Student: I'd like to understand the surface a nanobody covers on its target, the minor capsid protein from Eubacteriales. These are the two starting sequences, each numbered straight along the chain.
Target: MRIRYKHKLFVRSYKVGYVKSETGAVTESLETGSFFYASLHPIDQRRWRDYATLRPIERHMIIPEGFPDVIQGDKLQMKGDRRMFRVTEARKYPSHMEIEVEVQP
Starting nanobody: EVQLVESGGGLVQAGGSLRLSCAASGSISSFKEMGWYRQAPGKQRVVVASITSSGTIKYSNSVKGRFTISRDNAKNTVYLQMNSLKPEDTAVYYCWLIDRDYDWYWGQGTQVTVSS

Structure prediction before any mutation:
């Protein structure tokens, strides 16, 4: 079954690496990845039952064209959005891929 | 609005060199990052090289040591020097720019064909 895109976005992925400063401190570095088109869908929040803060965390499911090299821990940016999203899960199926993300604070 | 124009593509034999240029024009607020991605037919858009406004340069592993990105800030131009070209480097090469408002721009692309 071919998945229809609901809202087409242009997305950039990043691998996360680490670099040391001159003082030895380790900081996160965003490394190159790929660009891909994808659908951006909200996840149904009513199935999430549990958290004591009751603060919603913006989460989305990304349905990309093809099979970009994206795994848990990678980061995504979307055209027109200044926010960075962290990949919480990446699932590969025979015909498509599902990527779950949440906004970074 | 920003326009990006790529040039320098063409047909070259394996082992050869090409230099791509990308000129940015229009209403450019300060940019955060410029770079190059490539796409061969039926394949994904792979970031090849990037350079940030602070001068940080990154390359994909497939091109490290062979390609060099540079920029001329006075002209809002970025270059990609491609040496030791291989048939697998055959693709349309696109310049892209991300401005500080997180708007993204890319050009029409320039074809690079490396014959064996």
């Amino acid at each position: 079954m071919r998945i229809r895109y609901k809202h087409k976005l242009f997305v950039r992925s990043y691998k996360v690496g680490y670099v040391k400063s001159e003082t030895g401190a380790v900081t996160e570095s965003l490394e190159t990845g790929s660009f891909f088109y994808a659908s951006l869908h909200p996840i149904d929040q009513r199935r999430w039952r549990d958290y004591a803060t009751l603060r919603p965390i913006e989460r989305h499911m990304i349905i990309p064209e093809g099979f970009p090299d994206v795994i848990q821990g990678d980061k995504l940016q979307m055209k027109g959005d200044r926010r960075m999203f962290r990949v919480t899960e990446a699932r590969k199926y025979p015909s498509h891929m599902e990527i779950e993300v949440e906004v970074q604070p | 609005e920003v326009q990006l124009v790529e040039s320098g593509g063409g047909l070259v034999q394996a082992g050869g060199s090409l230099r791509l240029s990308c000129a940015a024009s229009g209403s450019i607020s300060s940019f955060k990052e410029m770079g190059w991605y490539r796409q061969a037919p039926g394949k994904q858009r792979v970031v090849v090289a990037s350079i940030t406004s602070s001068g940080t340069i990154k390359y994909s592993n497939s091109v490290k040591g062979r390609f060099t990105i540079s920029r001329d800030n006075a002209k809002n131009t970025v270059y990609l020097q491609m040496n030791s070209l291989k048939p697998e480097d055959t693709a349309v090469y696109y310049c892209w720019l991300i401005d500080r408002d997180y708007d993204w721009y890319w050009g029409q692309g320039t074809q690079v064909t490396v014959s064996s």
What does the covered surface look like?

Tutor: It is mostly strand, with loops at its edges. On the target, Phe10, Val11, Phe35 and Met78 form an oily patch. Around it lie the positive Arg12, Lys79 and Arg82, the negative Glu31 and Asp81, and the polar stretch Ser29 to Ser34. The nanobody meets this surface with its CDRs and also with its framework: binder Arg45 and Val47 pair backbone to backbone with target Phe35 and Gly33. No binding has been measured here; the structures and the outcomes alike are computed, so every effect we discuss is a model's prediction.

Student: Round 1 is Trp104Phe, in the binder's CDR3. It swaps one aromatic ring for a smaller one. How does it do?

Tutor: It is a far poorer predicted binder than the starting design, which stays the best design so far. Trp104 lies against target Phe10, Val11, Arg12, Phe35, Gln77, Met78 and Lys79. With Phe there, the model no longer settles on a clear way of binding. The lost bulk may matter in this setting, since so many contacts rest on one side chain.

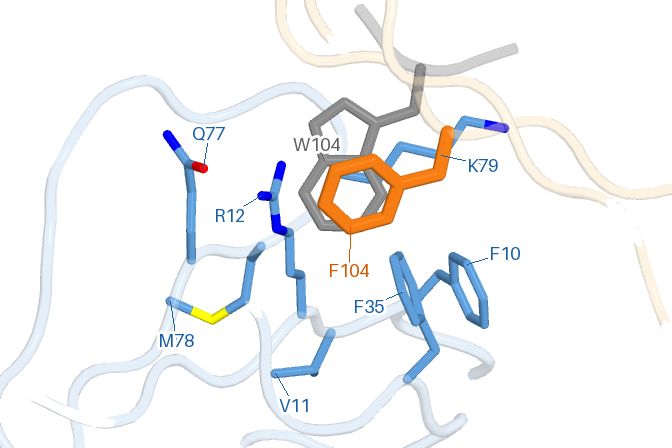
Trp104Phe in close-up, with the old side chain gray, the new one orange, and target residues Phe10, Val11, Arg12, Phe35, Gln77, Met78 and Lys79 blue. The close-ups each come from a single predicted structure, whose polar contacts are dashed; only those that persist from model to model count as bonds in the text.

Student: Round 2 puts a flexible, non-aromatic chain at the same place: Trp104Met, again on the starting design. Does that fit?

Tutor: This too is a far poorer predicted binder, and the starting design is kept. The same broad set of Trp104 contacts is at stake, and no dependable pose replaces it. Met is oily but has no ring, so it probably covers the patch less fully than Trp.

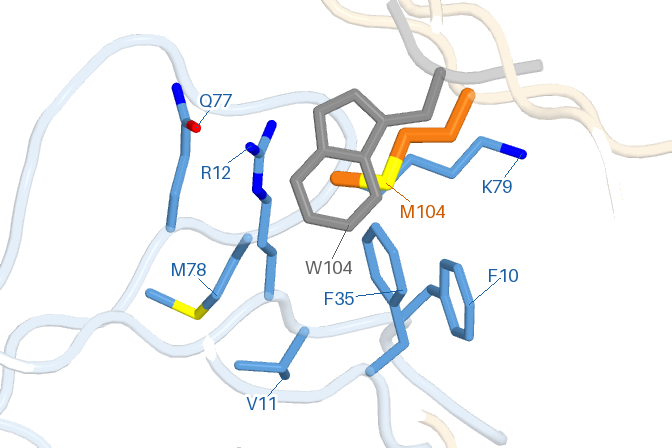
Trp104Met in close-up, with target residues Phe10, Val11, Arg12, Phe35, Gln77, Met78 and Lys79.

Student: Round 3 joins three replacements: Ser50His + Tyr102Gln + Trp104Tyr. One is in CDR2 and two are in CDR3. What comes of them together?

Tutor: Together they make a far poorer predicted binder, so the starting design still leads. Ser50 only grazes target Arg12 and Thr32. Tyr102 does more: it packs on Arg82 and pairs backbone to backbone with Gly80. Trp104 covers the oily patch. The model gives no reliable pose for the triple variant, and nothing here shows which replacement does the harm.

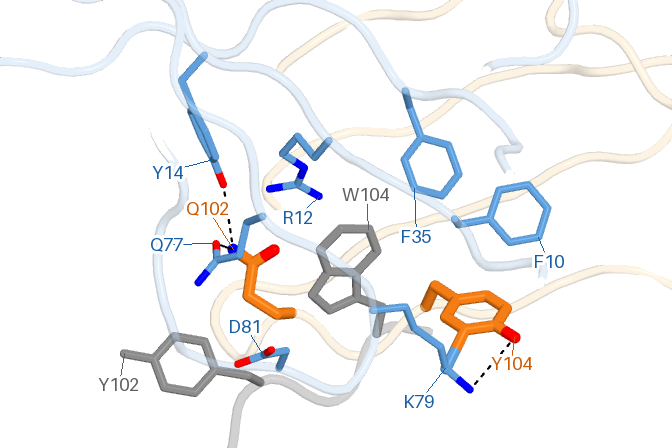
Trp104Tyr + Tyr102Gln in close-up, with target residues Phe10, Arg12, Tyr14, Phe35, Gln77, Lys79 and Asp81.

Student: Round 4 tests Tyr102 alone, as Tyr102Arg on the starting design. Can a long, charged chain take over?

Tutor: It is a poorer predicted binder, though the drop is less severe than in the earlier rounds, and the starting design remains the reference. Tyr102 rests on target Arg82 in addition to its backbone pairing with Gly80. Arg would bring a positive charge towards a positive residue, which is a likely reason for the loss. The variant's own pose is uncertain.

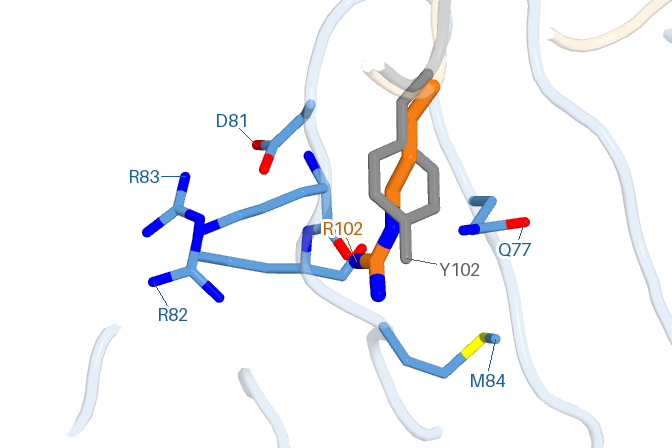
Tyr102Arg in close-up, laid onto the earlier design's pose, with target residues Gln77, Asp81, Arg82, Arg83 and Met84.

Student: Round 5 is Ser50Trp, in CDR2. A very small side chain becomes a very large one. Is there room?

Tutor: Yes, and it is a far better predicted binder, so it becomes the best design so far. Ser50 hardly met the target, whereas Trp50 packs on Tyr14 and Leu30. Binder Glu33 also gains an H-bond to Tyr14, and Ser60 now packs on Thr32, while Trp96 gives up its contact with Arg12. A broad aromatic surface beside Tyr14 and Leu30 plausibly accounts for much of the gain.

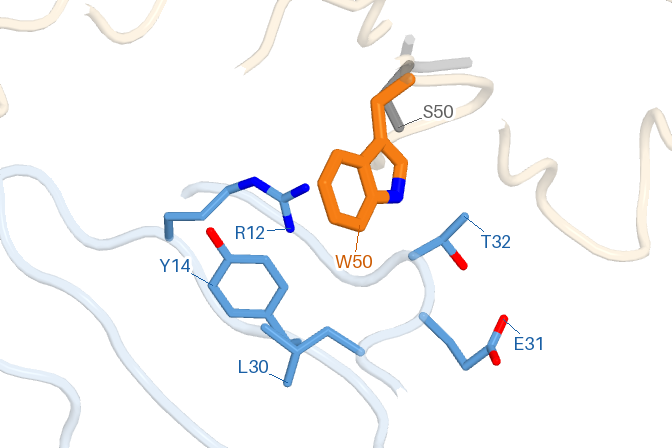
Ser50Trp in close-up, with target residues Arg12, Tyr14, Leu30, Glu31 and Thr32.

Student: Round 6 keeps Trp50 and adds Trp96Tyr, in CDR3. Does the smaller, more polar ring help or hurt?

Tutor: It is a better predicted binder and is carried forward. At position 96 little changes: Trp packs on target Phe35, and so does Tyr. Elsewhere, Trp50 adds packing on Glu31 and the backbone of Trp104 gains an H-bond to Lys79, while Ser60 loses Thr32. These shifts are small, and they don't clearly explain the improvement.

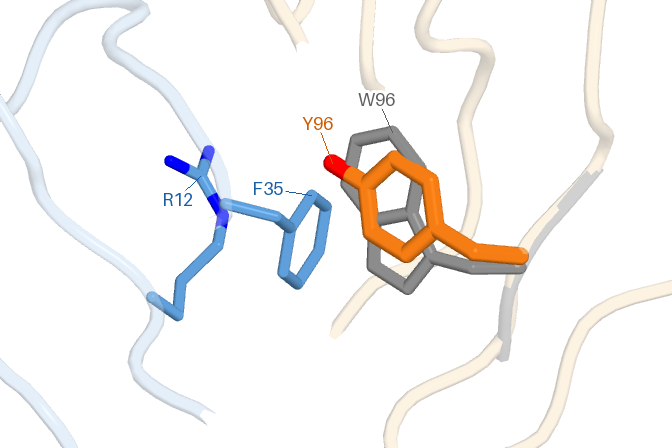
Trp96Tyr in close-up, with target residues Arg12 and Phe35.

Student: Round 7 builds on that design with Lys32Asn + Tyr102Trp + Trp104Phe. The first is in CDR1, the others in CDR3. What is the result?

Tutor: The trio is a far poorer predicted binder, and the design with Trp50 and Tyr96 is kept. Lys32 has no steady contact with the target. Tyr102 packs on Gln77, Asp81 and Arg82 and pairs with the backbone of Gly80, and Trp104 still spans the oily patch. The variant has no trustworthy pose, and the blame can't be divided among the three.

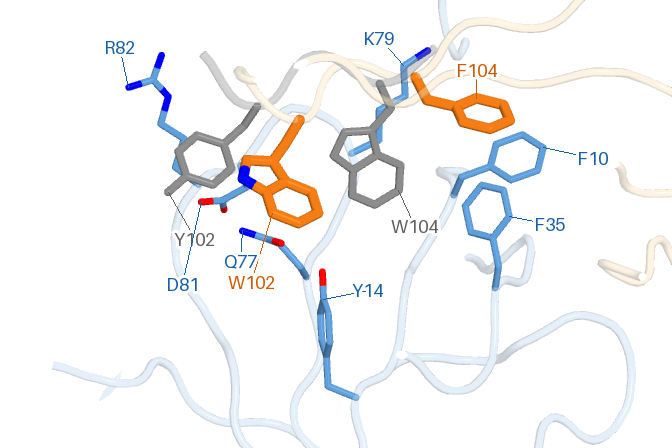
Trp104Phe + Tyr102Trp in close-up, with target residues Phe10, Tyr14, Phe35, Gln77, Lys79, Asp81 and Arg82.

Student: Round 8 is Met34Val + Trp50Ser + Trp104Phe, on the same best design. So position 50 returns to Ser, and Phe104 appears again. Where does that land?

Tutor: It is a better predicted binder and becomes the best design so far. Trp50 had packed on Tyr14, Leu30, Glu31 and Thr32, and Ser50 holds none of that. Phe104, however, keeps every packing partner Trp104 had, losing only the backbone H-bond to Lys79. Residue 34 touches nothing on the target before or after. The contacts don't explain the gain, and it belongs to the three together. What they do show is that Phe104 can cover the patch in this setting.

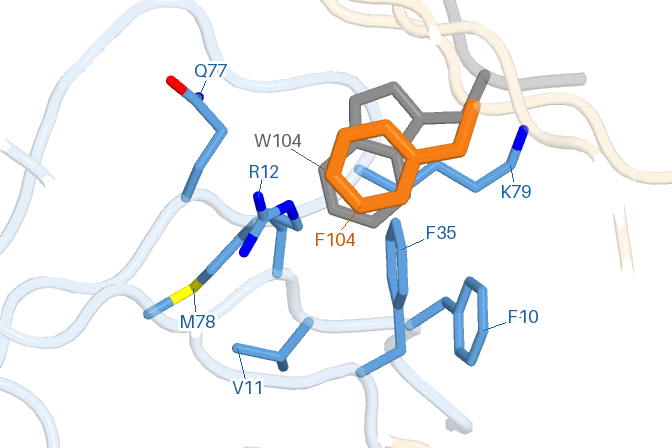
Trp104Phe in close-up, with target residues Phe10, Val11, Arg12, Phe35, Gln77, Met78 and Lys79.

Student: Round 9 starts from that design and makes Glu33Ile, in CDR1. An acid becomes an oily chain. Is the charge needed?

Tutor: It seems so: this is a far poorer predicted binder, and the round 8 design stays. Glu33 forms a salt bridge with target Arg12, and it also H-bonds to and packs on Tyr14. Ile can offer neither charge nor an H-bond, which probably leaves Arg12 without its partner. No firm pose emerges.

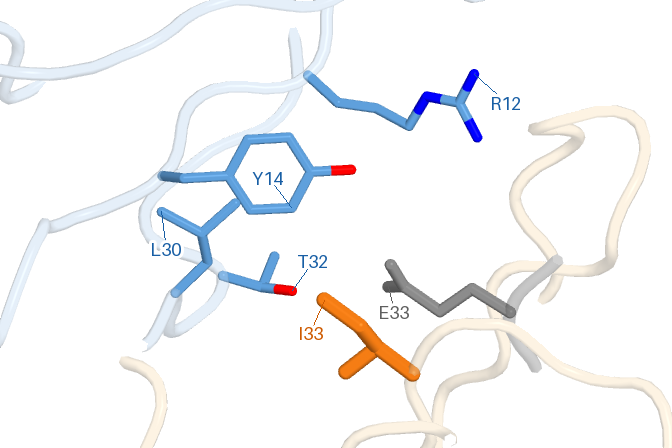
Glu33Ile in close-up, with target residues Arg12, Tyr14, Leu30 and Thr32.

Student: Round 10 is Asp103Gly, in CDR3, which strips off an acidic side chain. How much does that matter?

Tutor: A great deal, by the prediction: it is a far poorer predicted binder, and the round 8 design is unchanged. Asp103 makes a salt bridge with target Lys79. Gly has no side chain to replace it, so the lost charge pairing is a reasonable explanation, though the variant's pose is unclear.

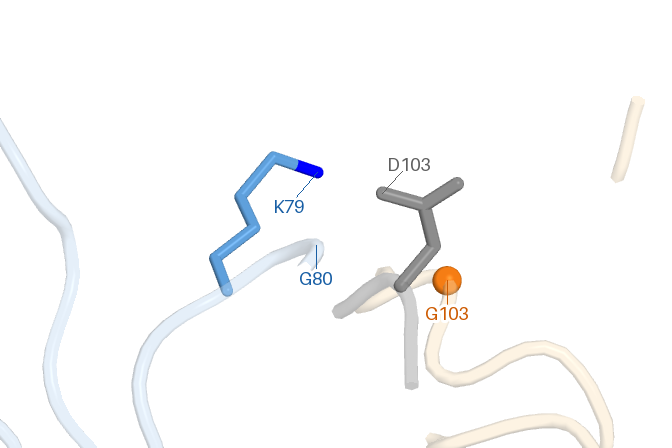
Asp103Gly in close-up, laid onto the earlier design's pose, with target residues Lys79 and Gly80.

Student: Round 11 goes the other way in charge, with Ile98Lys in CDR3. Does the target accept it?

Tutor: No, it is a far poorer predicted binder, and the best design so far holds. Ile98 packs on target Arg12. Lys would set a positive charge near that positive residue, so repulsion is a likely cause. The model finds no convincing pose.

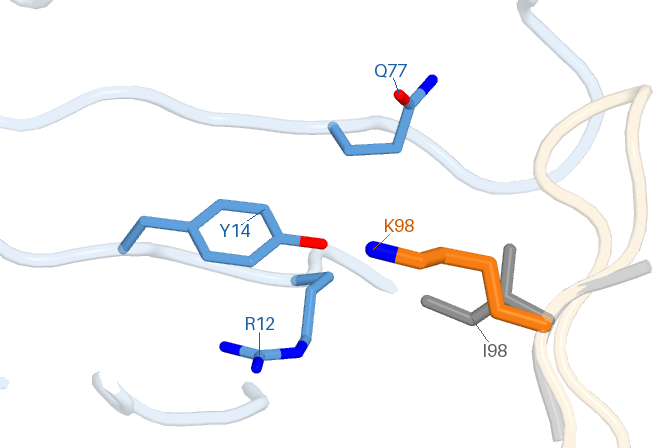
Ile98Lys in close-up, laid onto the earlier design's pose, with target residues Arg12, Tyr14 and Gln77.

Student: Round 12 is Lys58Leu, in CDR2, on the same design. This time a charge is exchanged for an oily chain. What follows?

Tutor: It is a poorer predicted binder, a plain loss rather than a large one, and Lys58 is kept. Lys58 packs on target Glu31, forms a salt bridge with it, and H-bonds to Ser29. Leu58 keeps the packing but loses both polar links, which fits the decline.

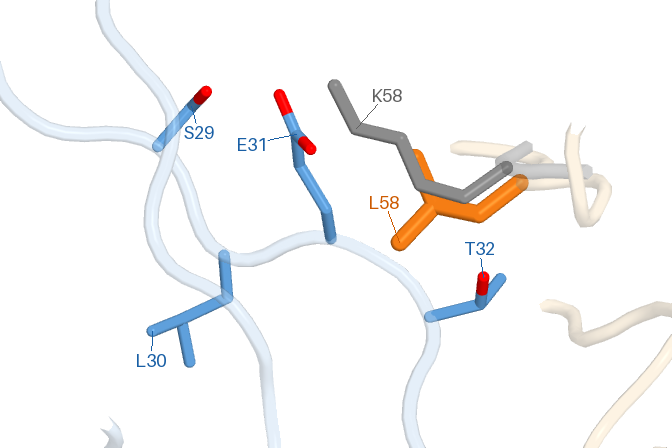
Lys58Leu in close-up, with target residues Ser29, Leu30, Glu31 and Thr32.

Student: Round 13 is Asp101Phe, in CDR3. Could a large ring there find something to hold?

Tutor: Not according to the prediction: it is a far poorer predicted binder, and the best design so far stands. Asp101 makes only marginal contact with target Gly80, so lost contacts can't account for so large a drop. The variant's pose is unsettled, and the cause stays open.

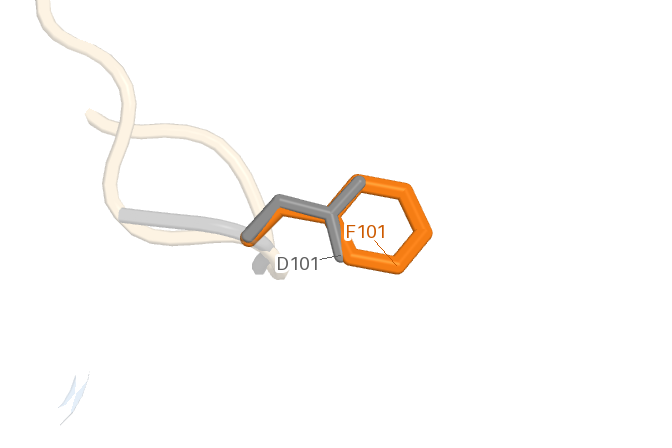
Asp101Phe in close-up, laid onto the earlier design's pose, with no target residue close enough to be drawn.

Student: Round 14 returns to CDR1 with Glu33Lys, which reverses the charge. What does the model say?

Tutor: It is a far poorer predicted binder, so Glu33 stays. The salt bridge with target Arg12 and the contacts with Tyr14 are again at risk. Here a positive chain would face a positive one, so repulsion probably adds to the loss of the pairing. No stable pose is predicted.

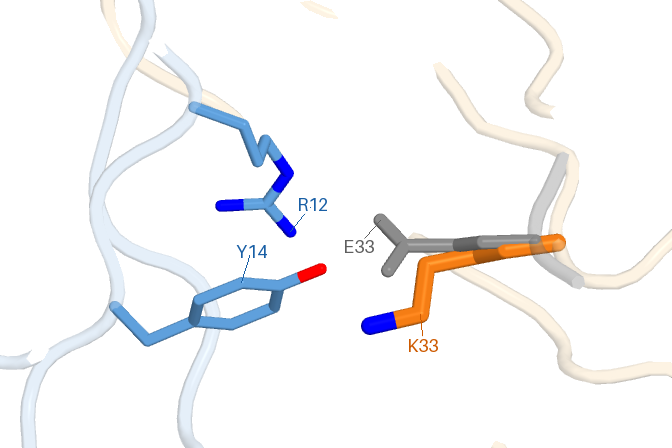
Glu33Lys in close-up, laid onto the earlier design's pose, with target residues Arg12 and Tyr14.

Student: Round 15 is Phe104Tyr, which adds a hydroxyl to the ring on the oily patch. Does it pay?

Tutor: It is neither a better nor a poorer predicted binder, so Phe104 is kept. Tyr104 still packs on target Phe10, Arg12, Phe35, Met78 and Lys79. It gives up packing on Val11 and Gln77 but gains an H-bond to the backbone of Gln77. That gain and that loss may roughly cancel.

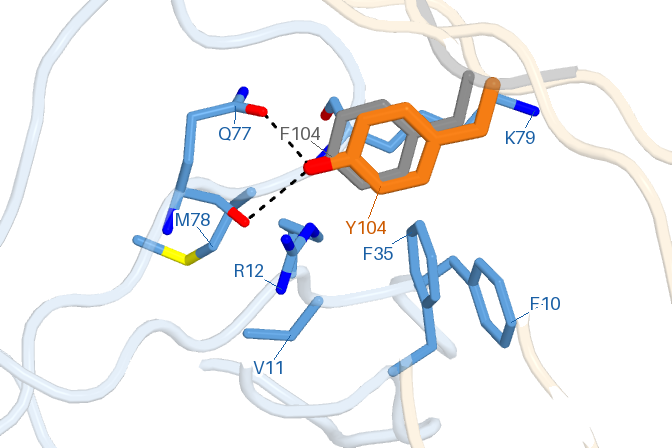
Phe104Tyr in close-up, with target residues Phe10, Val11, Arg12, Phe35, Gln77, Met78 and Lys79.

Student: Round 16 combines Glu33Phe + Tyr59Phe + Phe104Leu, across CDR1, CDR2 and CDR3. How does the set fare?

Tutor: As a set it is a far poorer predicted binder, and the round 8 design is retained. Glu33 carries the Arg12 salt bridge, Phe104 covers the oily patch, and Tyr59 merely brushes Thr32. Losing the charge at 33 would fit the earlier rounds, but the three are not separated, and the pose is doubtful.

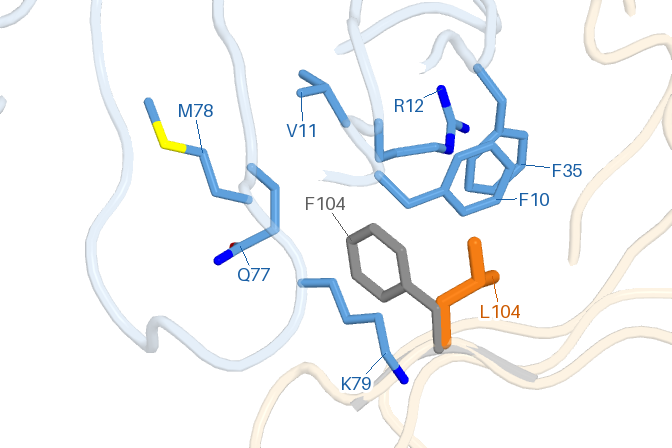
Phe104Leu in close-up, laid onto the earlier design's pose, with target residues Phe10, Val11, Arg12, Phe35, Gln77, Met78 and Lys79.

Student: So which design comes out on top, and how does it differ from the start?

Tutor: The round 8 design does, and it is a far better predicted binder than the starting one. It carries Met34Val + Trp96Tyr + Trp104Phe, with Ser50 back as it began. In its predicted interface, Tyr96 also H-bonds to target Arg12.
Best design: EVQLVESGGGLVQAGGSLRLSCAASGSISSFKEVGWYRQAPGKQRVVVASITSSGTIKYSNSVKGRFTISRDNAKNTVYLQMNSLKPEDTAVYYCYLIDRDYDFYWGQGTQVTVSS

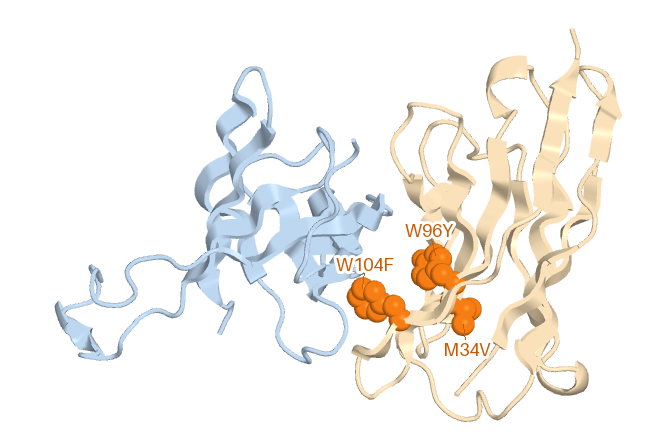
The whole final complex, with the target pale blue, the binder pale orange, and the side chains that differ from the start shown as orange spheres.

Student: What, then, does this target want from a binder?

Tutor: The predictions favor an aromatic side chain at 104 over the oily patch. Which ring suits depends on the rest of the binder: Phe fails in the starting design, yet works as well as Tyr in the final one. Met fails in the starting design, and Leu was seen only in a mixture.

Around the patch, they favor matched charges: Glu33 for target Arg12, Asp103 for Lys79, and Lys58 for Glu31 and Ser29. They advise against placing positive charge at 33, 98 or 102, near Arg12 or Arg82. Ile suits 98, and Tyr suits 102, where Gln and Trp were seen only in mixtures.

Tyr is favored over Trp at 96, and Asp over Phe at 101, without a clear reason for either. Trp50 helps in the starting design but is not needed in the final one, and the value of Val34 is unproven by itself. The framework contacts from Tyr37, Gln44, Arg45, Val47 and Trp106 were never varied, so keeping them is the cautious choice.